Nanobody design against a Nitrososphaerota N-acetyltransferase

The target is an N-acetyltransferase from Nitrososphaerota: MKNDEIFVKLRSVKKSDCIFLYDLLKERDPRANISHKKMPSFAQHVKFVMSKPYSKWYIIETFKNAVGSIYLTKDNEIGIFIKKDLHGKGIASLAINLLMKKHPRFRYLANVNPKNKKSIQFFKNQKFHLIQHTYELEK

The starting nanobody, numbered sequentially rather than by an antibody scheme: QVQLVESGGGLVQAGDSLRLSCAASGRAFSGKWMGWFRQAPGKERERVASIWRRSGGTDYADSVKGRFTISRDNAKRTLYLQMNTLKPEDTAVYYCAAFFAPYEIYWGQGTQVTVSS

Predicted complex (target, then binder):
């Protein structure tokens, strides 16, 4: 192992992380969002975070700095988000490997917006395979 | 439309059991998870239990593990919370919730549970 390799840790989300998570949400490309279409208020965001909407939800840290978040659901779904200025440094790969070691499952899933080419390539590089397309009809 | 209606709350004594029900209408039962939350006076709302639709996997607050059981009846479109060995600290308004997506959580009106010593 190289002496200069990036070290990441996972720690559980807590209420004091709401500001960081909100700023992380502001950075996201709208094409990366599958589920919500509008930016929530900070009050709505705090209520959402404190509802513990995922089975496991972690802050990704490097040398005591929060750099992203990662979650795992009971339906084996992974979501991962890294600060934009830290993309391309292997942080996401390290975080997902730590998550899988900490929480072994028979399989893992990721829901990726088809317009989010960076995320598609990332999960392909992590040896994920496309298993379904989901089509929406709104009435 | 999503509607969640809780029932089964009441006044009970410490050590008693109580079962809460949540009748779900519209698309409420088809979300990613359903759950029970509670809020005691002067406290923030906290998750008590949740059940994931596809896996049936459950999550529980540490304070209720071994005493409370979440379950669902798909035919009746009803979510349950079986509460055994109730304690005064379980006193709260209990809310049913259905989660569809980030920031898309629907709530019932709540049902009061009061546990006296």
């Amino acid at each position: 192992m190289k002496n200069d390799e990036i070290f990441v840790k996972l720690r559980s989300v807590k209420k004091s992380d709401c500001i960081f998570l909100y700023d992380l949400l502001k950075e996201r490309d709208p094409r990366a969002n599958i589920s919500h279409k509008k930016m929530p208020s900070f009050a709505q965001h705090v209520k959402f975070v404190m509802s513990k909407p995922y089975s496991k939800w972690y802050i990704i840290e490097t040398f005591k700095n929060a750099v992203g978040s990662i979650y795992l659901t009971k339906d084996n779904e992974i979501g991962i988000f890294i600060k934009k200025d830290l993309h391309g440094k292997g942080i996401a790969s390290l975080a997902i490997n730590l998550l899988m070691k900490k929480h072994p499952r028979f399989r893992y899933l990721a829901n990726v917006n088809p317009k989010n080419k960076k995320s598609i390539q990332f999960f392909k590089n992590q040896k994920f395979h496309l298993i379904q397309h989901t089509y929406e009809l709104e009435k | 439309q999503v509607q969640l209606v809780e029932s089964g709350g009441g006044l009970v004594q410490a050590g008693d059991s109580l079962r809460l029900s949540c009748a779900a209408s519209g698309r409420a039962f088809s979300g990613k998870w359903m759950g029970w939350f509670r809020q005691a006076p002067g406290k923030e709302r906290e998750r008590v239990a949740s059940i994931w639709r596809r896996s049936g996997g459950t999550d529980y607050a540490d304070s209720v593990k071994g005493r409370f059981t979440i379950s669902r009846d798909n035919a009746k479109r009803t979510l349950y919370l079986q509460m055994n060995t109730l304690k005064p600290e379980d006193t709260a308004v209990y809310y049913c919730a259905a989660f569809f997506a980030p920031y898309e959580i629907y709530w019932g009106q709540g049902t009061q549970v009061t546990v006296s010593s």

All structures and effects described here are computational predictions, and none has been confirmed by experiment.

For the F99->G/A101->V variant, we'd expect binding to be much weaker than the starting design's. In the binder's CDR3, F99 rests against target F48 and P53, while A101 only grazes target S35. The variant has no reliable pose. Removing the ring probably uncovers a hydrophobic patch, though the valine may also contribute. The starting sequence remains the working design.

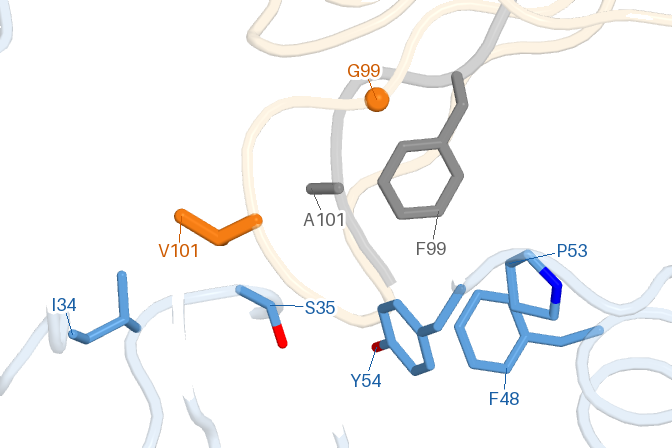
F99->G/A101->V near target S35, F48 and P53, with old side chains in gray, new ones in orange and target residues in blue. These views use one predicted model apiece and draw its polar contacts as dashes; the text counts only contacts that most of the models share.

S55->W/F99->V is predicted to destabilize the complex severely. Binder S55, in CDR2, hydrogen bonds to target D75 and the backbone of target K74. Tryptophan puts a bulky ring in place of that small polar group, while valine shortens the side chain facing target F48 and P53. The variant cannot be placed with confidence, and either mutation could be responsible.

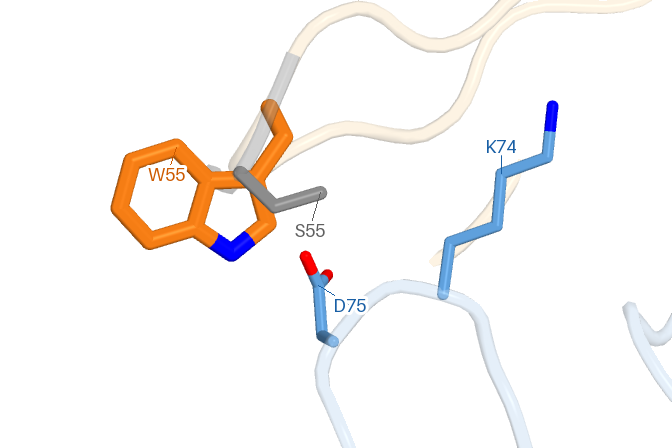
S55->W beside target K74 and D75.

Under D59->A, predicted binding is impaired. Binder D59, in CDR2, forms a salt bridge with target K74 and a hydrogen bond with the target's own S55. Alanine can make neither, and no dependable pose emerges. As this is a single mutation, it suggests that the carboxylate helps hold CDR2 on the target.

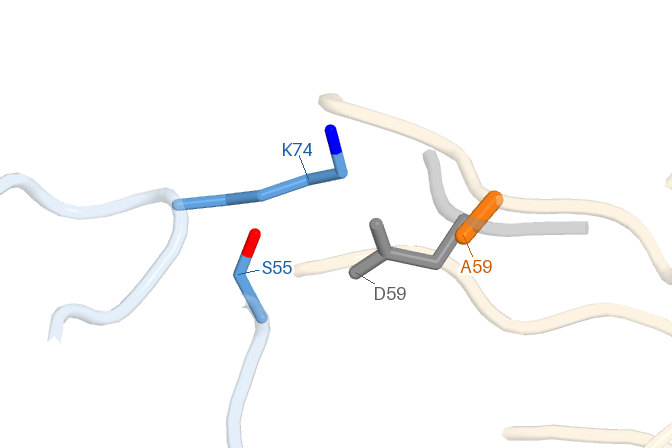
D59->A beside target S55 and K74.

Following W52->M/P102->L, the modelled complex is far less stable. The indole of binder W52, in CDR2, lies against target Y54, T73, K74 and D75, and binder P102, in CDR3, meets target S35 and F48. The pair gives up both a broad flat surface and a restraint on the loop backbone. The new pose is too uncertain to show which matters more.

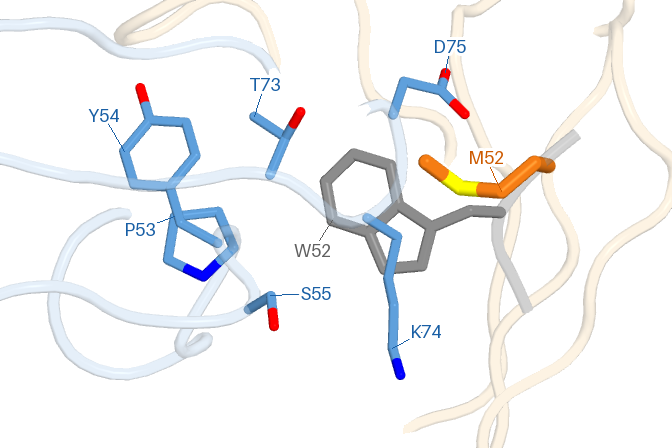
W52->M among target Y54, T73, K74 and D75.

For S55->P/Y103->R, we'd expect much weaker binding than the working design's. Binder Y103, in CDR3, nestles among target L25, H36, P40, H45 and F48 and hydrogen bonds to H45. A flexible, charged arginine seems a poor match for those largely nonpolar and aromatic neighbours, and proline removes both the hydroxyl and the backbone NH at binder position 55. There is no trustworthy pose to check either explanation against.

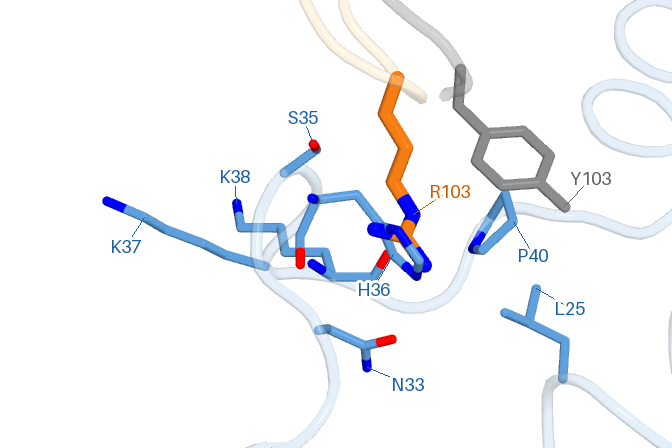
Y103->R laid onto the earlier design's pose, near target L25, H36 and P40.

The predicted outcome of A101->L is a destabilized complex. Where alanine only brushes target S35, leucine reaches target Y54, Y71, T73 and E77, and binder K32 gains a salt bridge with target D75. However, binder R47 loses contact with target K52, binder W52 with target D75, and binder S55 with the backbone of target K74. Binder R45 and R54 also approach like charges, target K47 and R107 respectively. Making room for leucine appears to shift the interface at a net cost.

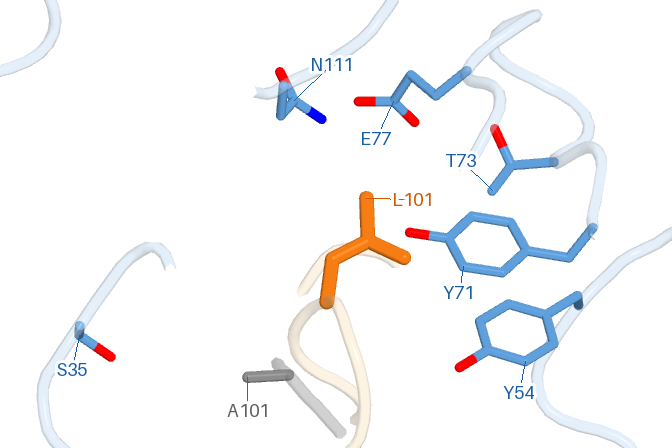
A101->L with target S35, Y54, Y71, T73 and E77.

Computed binding under S55->P/F99->M is badly impaired, and the binder finds no convincing pose. Proline again removes the hydrogen bond donors of a serine that engages target K74 and D75. Methionine keeps a sizeable hydrophobic side chain at the position facing target F48 and P53, so it is chemically the milder change, but this design cannot separate the two.

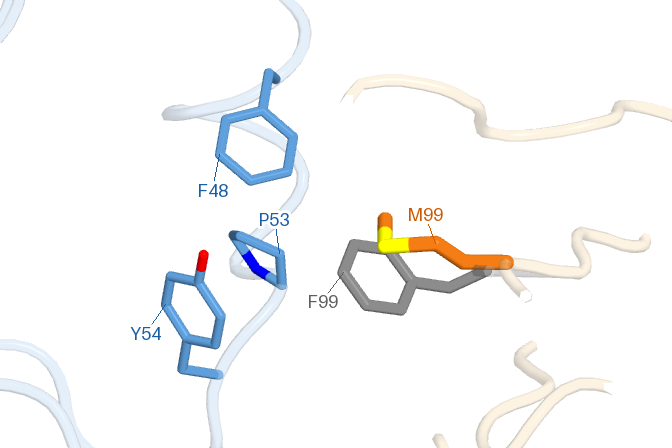
F99->M overlaid on the earlier design's pose, with target F48, P53 and Y54.

Following S55->Y/P102->E, the complex is predicted to be more stable. Binder Y55 keeps the backbone hydrogen bond to target D75, lies against D75 and F106, and hydrogen bonds to target R107. Binder E102 still touches target F48 and adds a salt bridge to R28 and a hydrogen bond to H36, which proline's side chain cannot offer. Binder R54 gains a backbone hydrogen bond to target D75, though it also nears the positive R107. Either mutation could supply the gain, and both enter the working design.

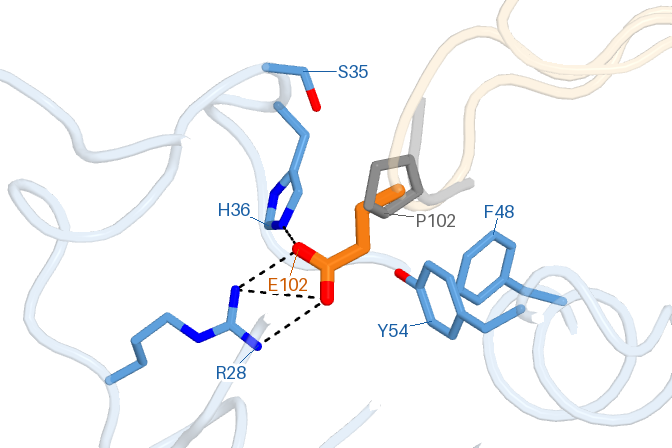
P102->E with target R28, S35, H36 and F48.

With E102->M/Y103->F, we'd expect binding to be far weaker than the working design's. Methionine cannot pair with target R28 as glutamate does, and phenylalanine lacks the hydroxyl for a hydrogen bond to target H45. No reliable pose results. Hydrophobic bulk alone seems insufficient for this stretch of CDR3, although the loss cannot be assigned to one position.

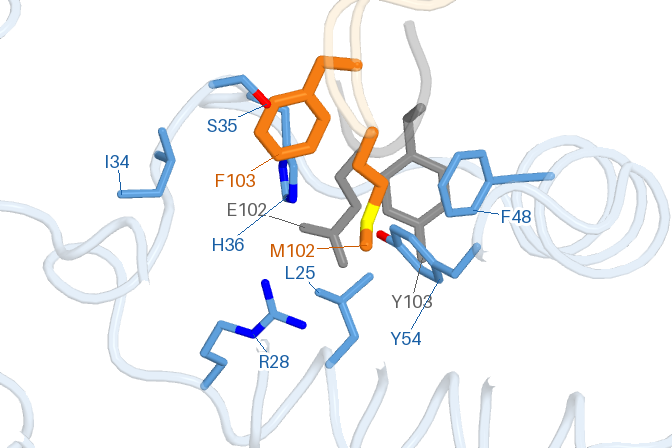
E102->M/Y103->F placed on the earlier design's pose, near target L25, R28, H36 and F48.

Y55->S/F99->L leaves the predicted stability of the complex about unchanged. The restored serine recovers its hydrogen bonds to target K74 and D75, and leucine covers target F48 and P53 as phenylalanine does. Binder I105 slips off target F48, and binder R47 approaches the like charge of target K52. Binder position 99 apparently need not be aromatic. The result also hints that E102 supplies much of the earlier gain, without isolating it. The working design keeps Y55 and F99.

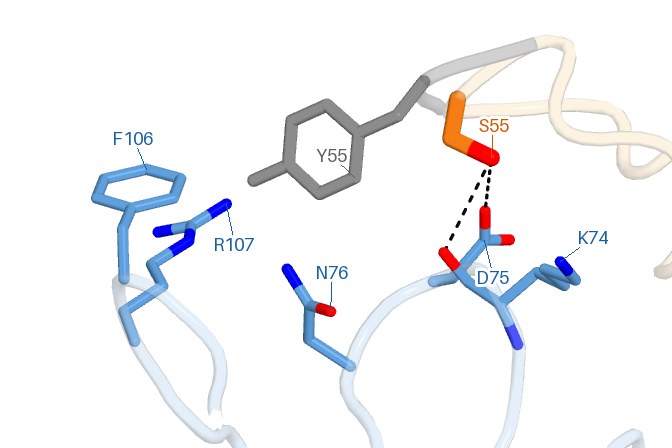
Y55->S beside target K74, D75, F106 and R107.

Under Y55->R/D59->N, modelled binding is greatly impaired. Binder R55 only skims target K74, N76 and F106, without tyrosine's hydrogen bonds, and binder N59 gives up the salt bridge to K74. Binder W52, R54 and I105 lose contacts as well. Adding a positive charge and removing a negative one plausibly suits this surface poorly, since it already carries target K74 and R107.

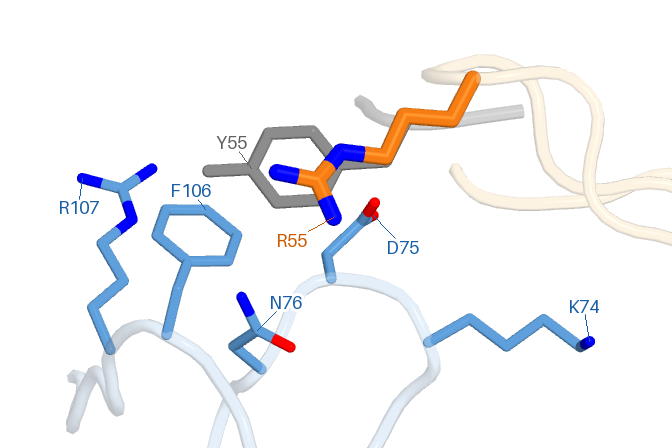
Y55->R near target K74, N76, F106 and R107.

Following Y103->W, the computed complex is much less stable. Tryptophan is still aromatic, but it is larger and lacks the hydroxyl of the tyrosine that bonds to target H45. The site lined by target L25, P40 and F48 may therefore select for shape and hydrogen bond geometry, though the variant's placement is too uncertain to show a specific clash.

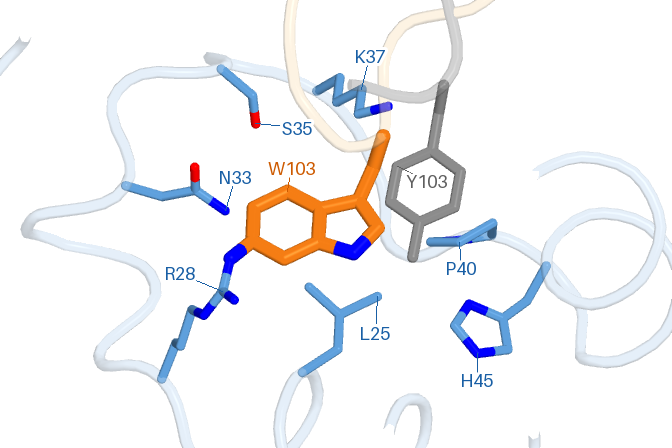
Y103->W near target L25, R28, P40 and H45.

For D59->L/Y103->H, we'd expect weaker binding than the working design's. Binder L59 touches target S55 and K74 but cannot form the salt bridge. Binder H103 keeps the hydrogen bond to target H45 and contact with P40 and F48, yet its smaller ring no longer reaches L25 or H36. Binder R47 and T58 also lose contacts with target K52 and K74 respectively. Both the missing charge pair and the emptier site may contribute.

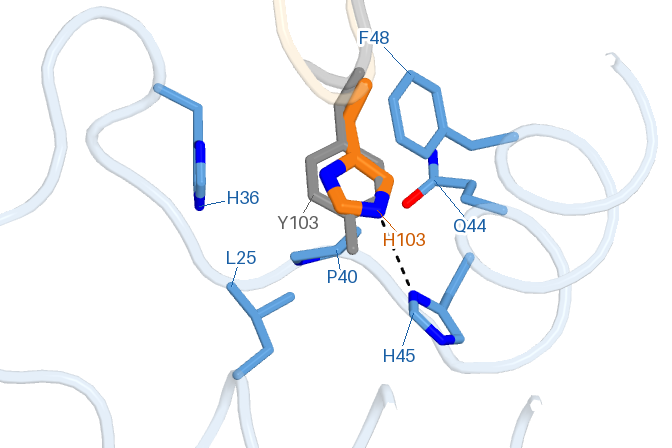
Y103->H among target L25, H36, P40, H45 and F48.

The modelled outcome of Y55->F/T58->Y is a destabilized complex. Binder F55 stays on target D75 but loses the hydrogen bond to R107 and the contact with F106. Binder Y58, also in CDR2, simply retains threonine's backbone hydrogen bond to target K74, while binder E102 loses its bond to target H36. The missing hydroxyl at position 55 is a plausible cause, but a cost from Y58 cannot be excluded.

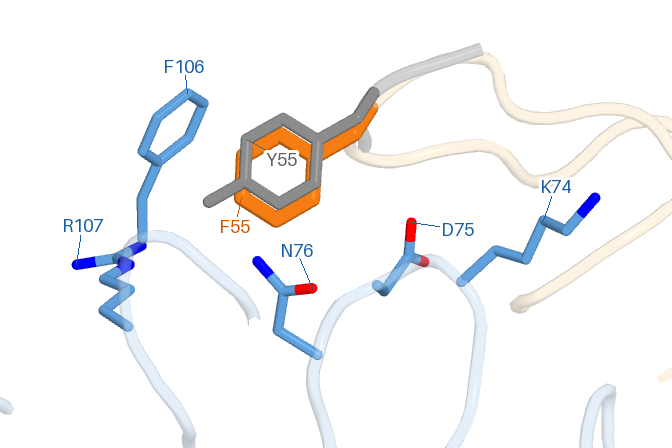
Y55->F beside target D75, F106 and R107.

Under F29->L, predicted binding is improved. This binder position is in CDR1, and neither side chain makes lasting contact with the target, so the contacts do not explain the result. An indirect effect on loop shape is possible. L29 joins the working design.

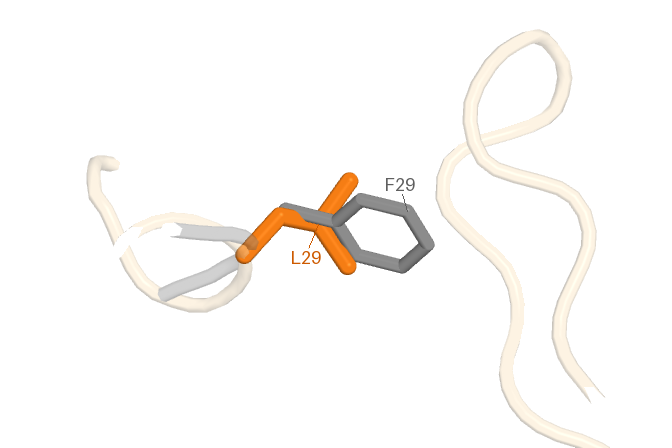
F29->L, with no target residue close enough to be drawn.

Following K32->Q, the complex is expected to be far less stable. Binder K32, in CDR1, forms a salt bridge with E77 on a target strand. Glutamine is polar but neutral, and makes only glancing contact with target D75 and E77. With nothing else mutated, the size of the loss points to this charge pair as an important anchor.

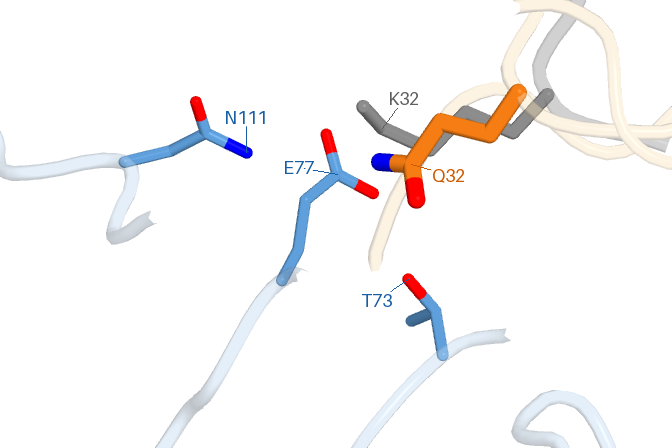
K32->Q near target T73, E77 and N111.

For the Y55->T/G57->S variant, we'd expect binding to be weaker than the working design's. Binder T55 makes serine-like hydrogen bonds to target K74 and D75 but lacks tyrosine's bond to R107. Binder S57 presses on target K74, which glycine hardly reaches. Meanwhile binder D59 loses its hold on target S55, and binder R47 comes away from target K52. The new local contacts may come at the expense of how CDR2 sits as a whole.

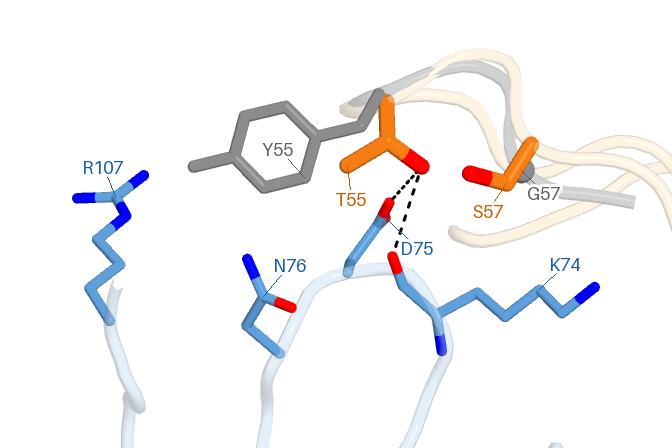
Y55->T/G57->S with target K74, D75, N76 and R107.

G31->A/F99->M is predicted to stabilize the complex. Binder position 31, in CDR1, has no persistent target contact before or after. Binder M99 stays against target F48 but no longer covers P53, and binder R54 gains contact with target L109. Flexible methionine may fit better, or alanine may steady CDR1, but the contacts do not settle the cause. Both mutations are carried forward.

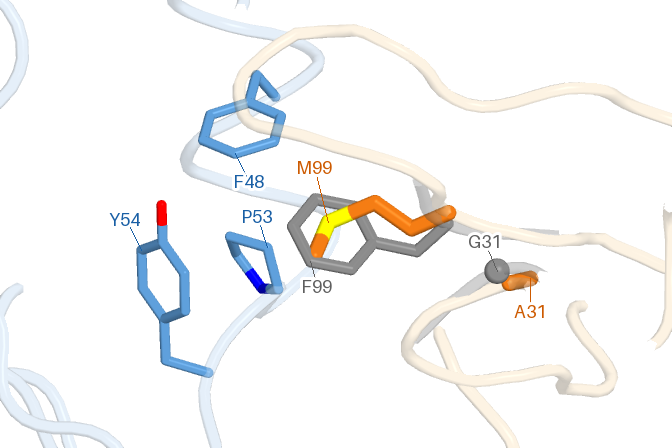
G31->A/F99->M with target F48, P53 and Y54.

The best design overall carries F29->L/G31->A/S55->Y/F99->M/P102->E. It is predicted to bind far better than the starting nanobody, with moderate confidence in the modelled interface. Its sequence is: QVQLVESGGGLVQAGDSLRLSCAASGRALSAKWMGWFRQAPGKERERVASIWRRYGGTDYADSVKGRFTISRDNAKRTLYLQMNTLKPEDTAVYYCAAMFAEYEIYWGQGTQVTVSS

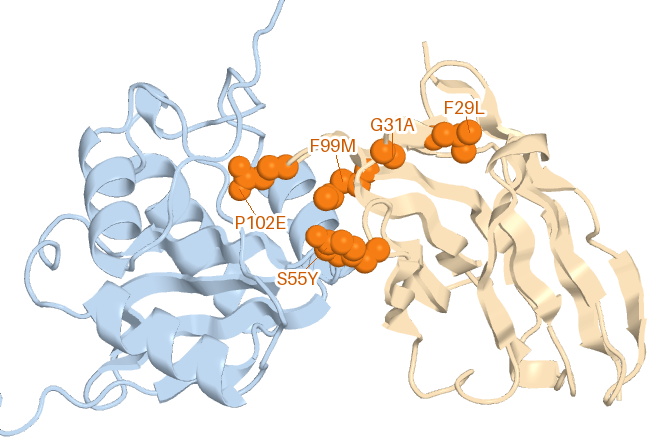
The whole final complex, with the target in pale blue, the binder in pale orange and side chains that differ from the start as orange spheres.

The predictions favor a binder that meets this target's charges with opposite ones. The clearest cases are lysine at binder position 32 for target E77 and aspartate at 59 for target K74, each supported by a single mutation. Glutamate at 102, facing target R28, also appears favorable, though it is only ever changed alongside another residue.

Around target F48, they favor tyrosine at binder position 103, which fills its site and hydrogen bonds to target H45, and a sizeable hydrophobic residue at 99, where methionine, phenylalanine and leucine all appear workable. At the target's K74 and D75 loop, the favored binder keeps tryptophan at 52 and a hydroxyl-bearing residue at 55, either tyrosine or possibly serine. Away from direct contact, leucine is preferred at 29, and alanine at 31 does well together with M99. Binder W33, F37, E44 and R47 add contacts whose importance is untested.

The mutations to avoid are those that neutralize binder K32 or D59, replace Y103 even with another aromatic residue, or enlarge A101. Glycine or valine at 99 and proline, tryptophan, arginine, phenylalanine or threonine at 55 appear only in losing pairs, so the case against them is less direct. Across these predictions, a new contact does not pay for itself if it unseats established ones nearby.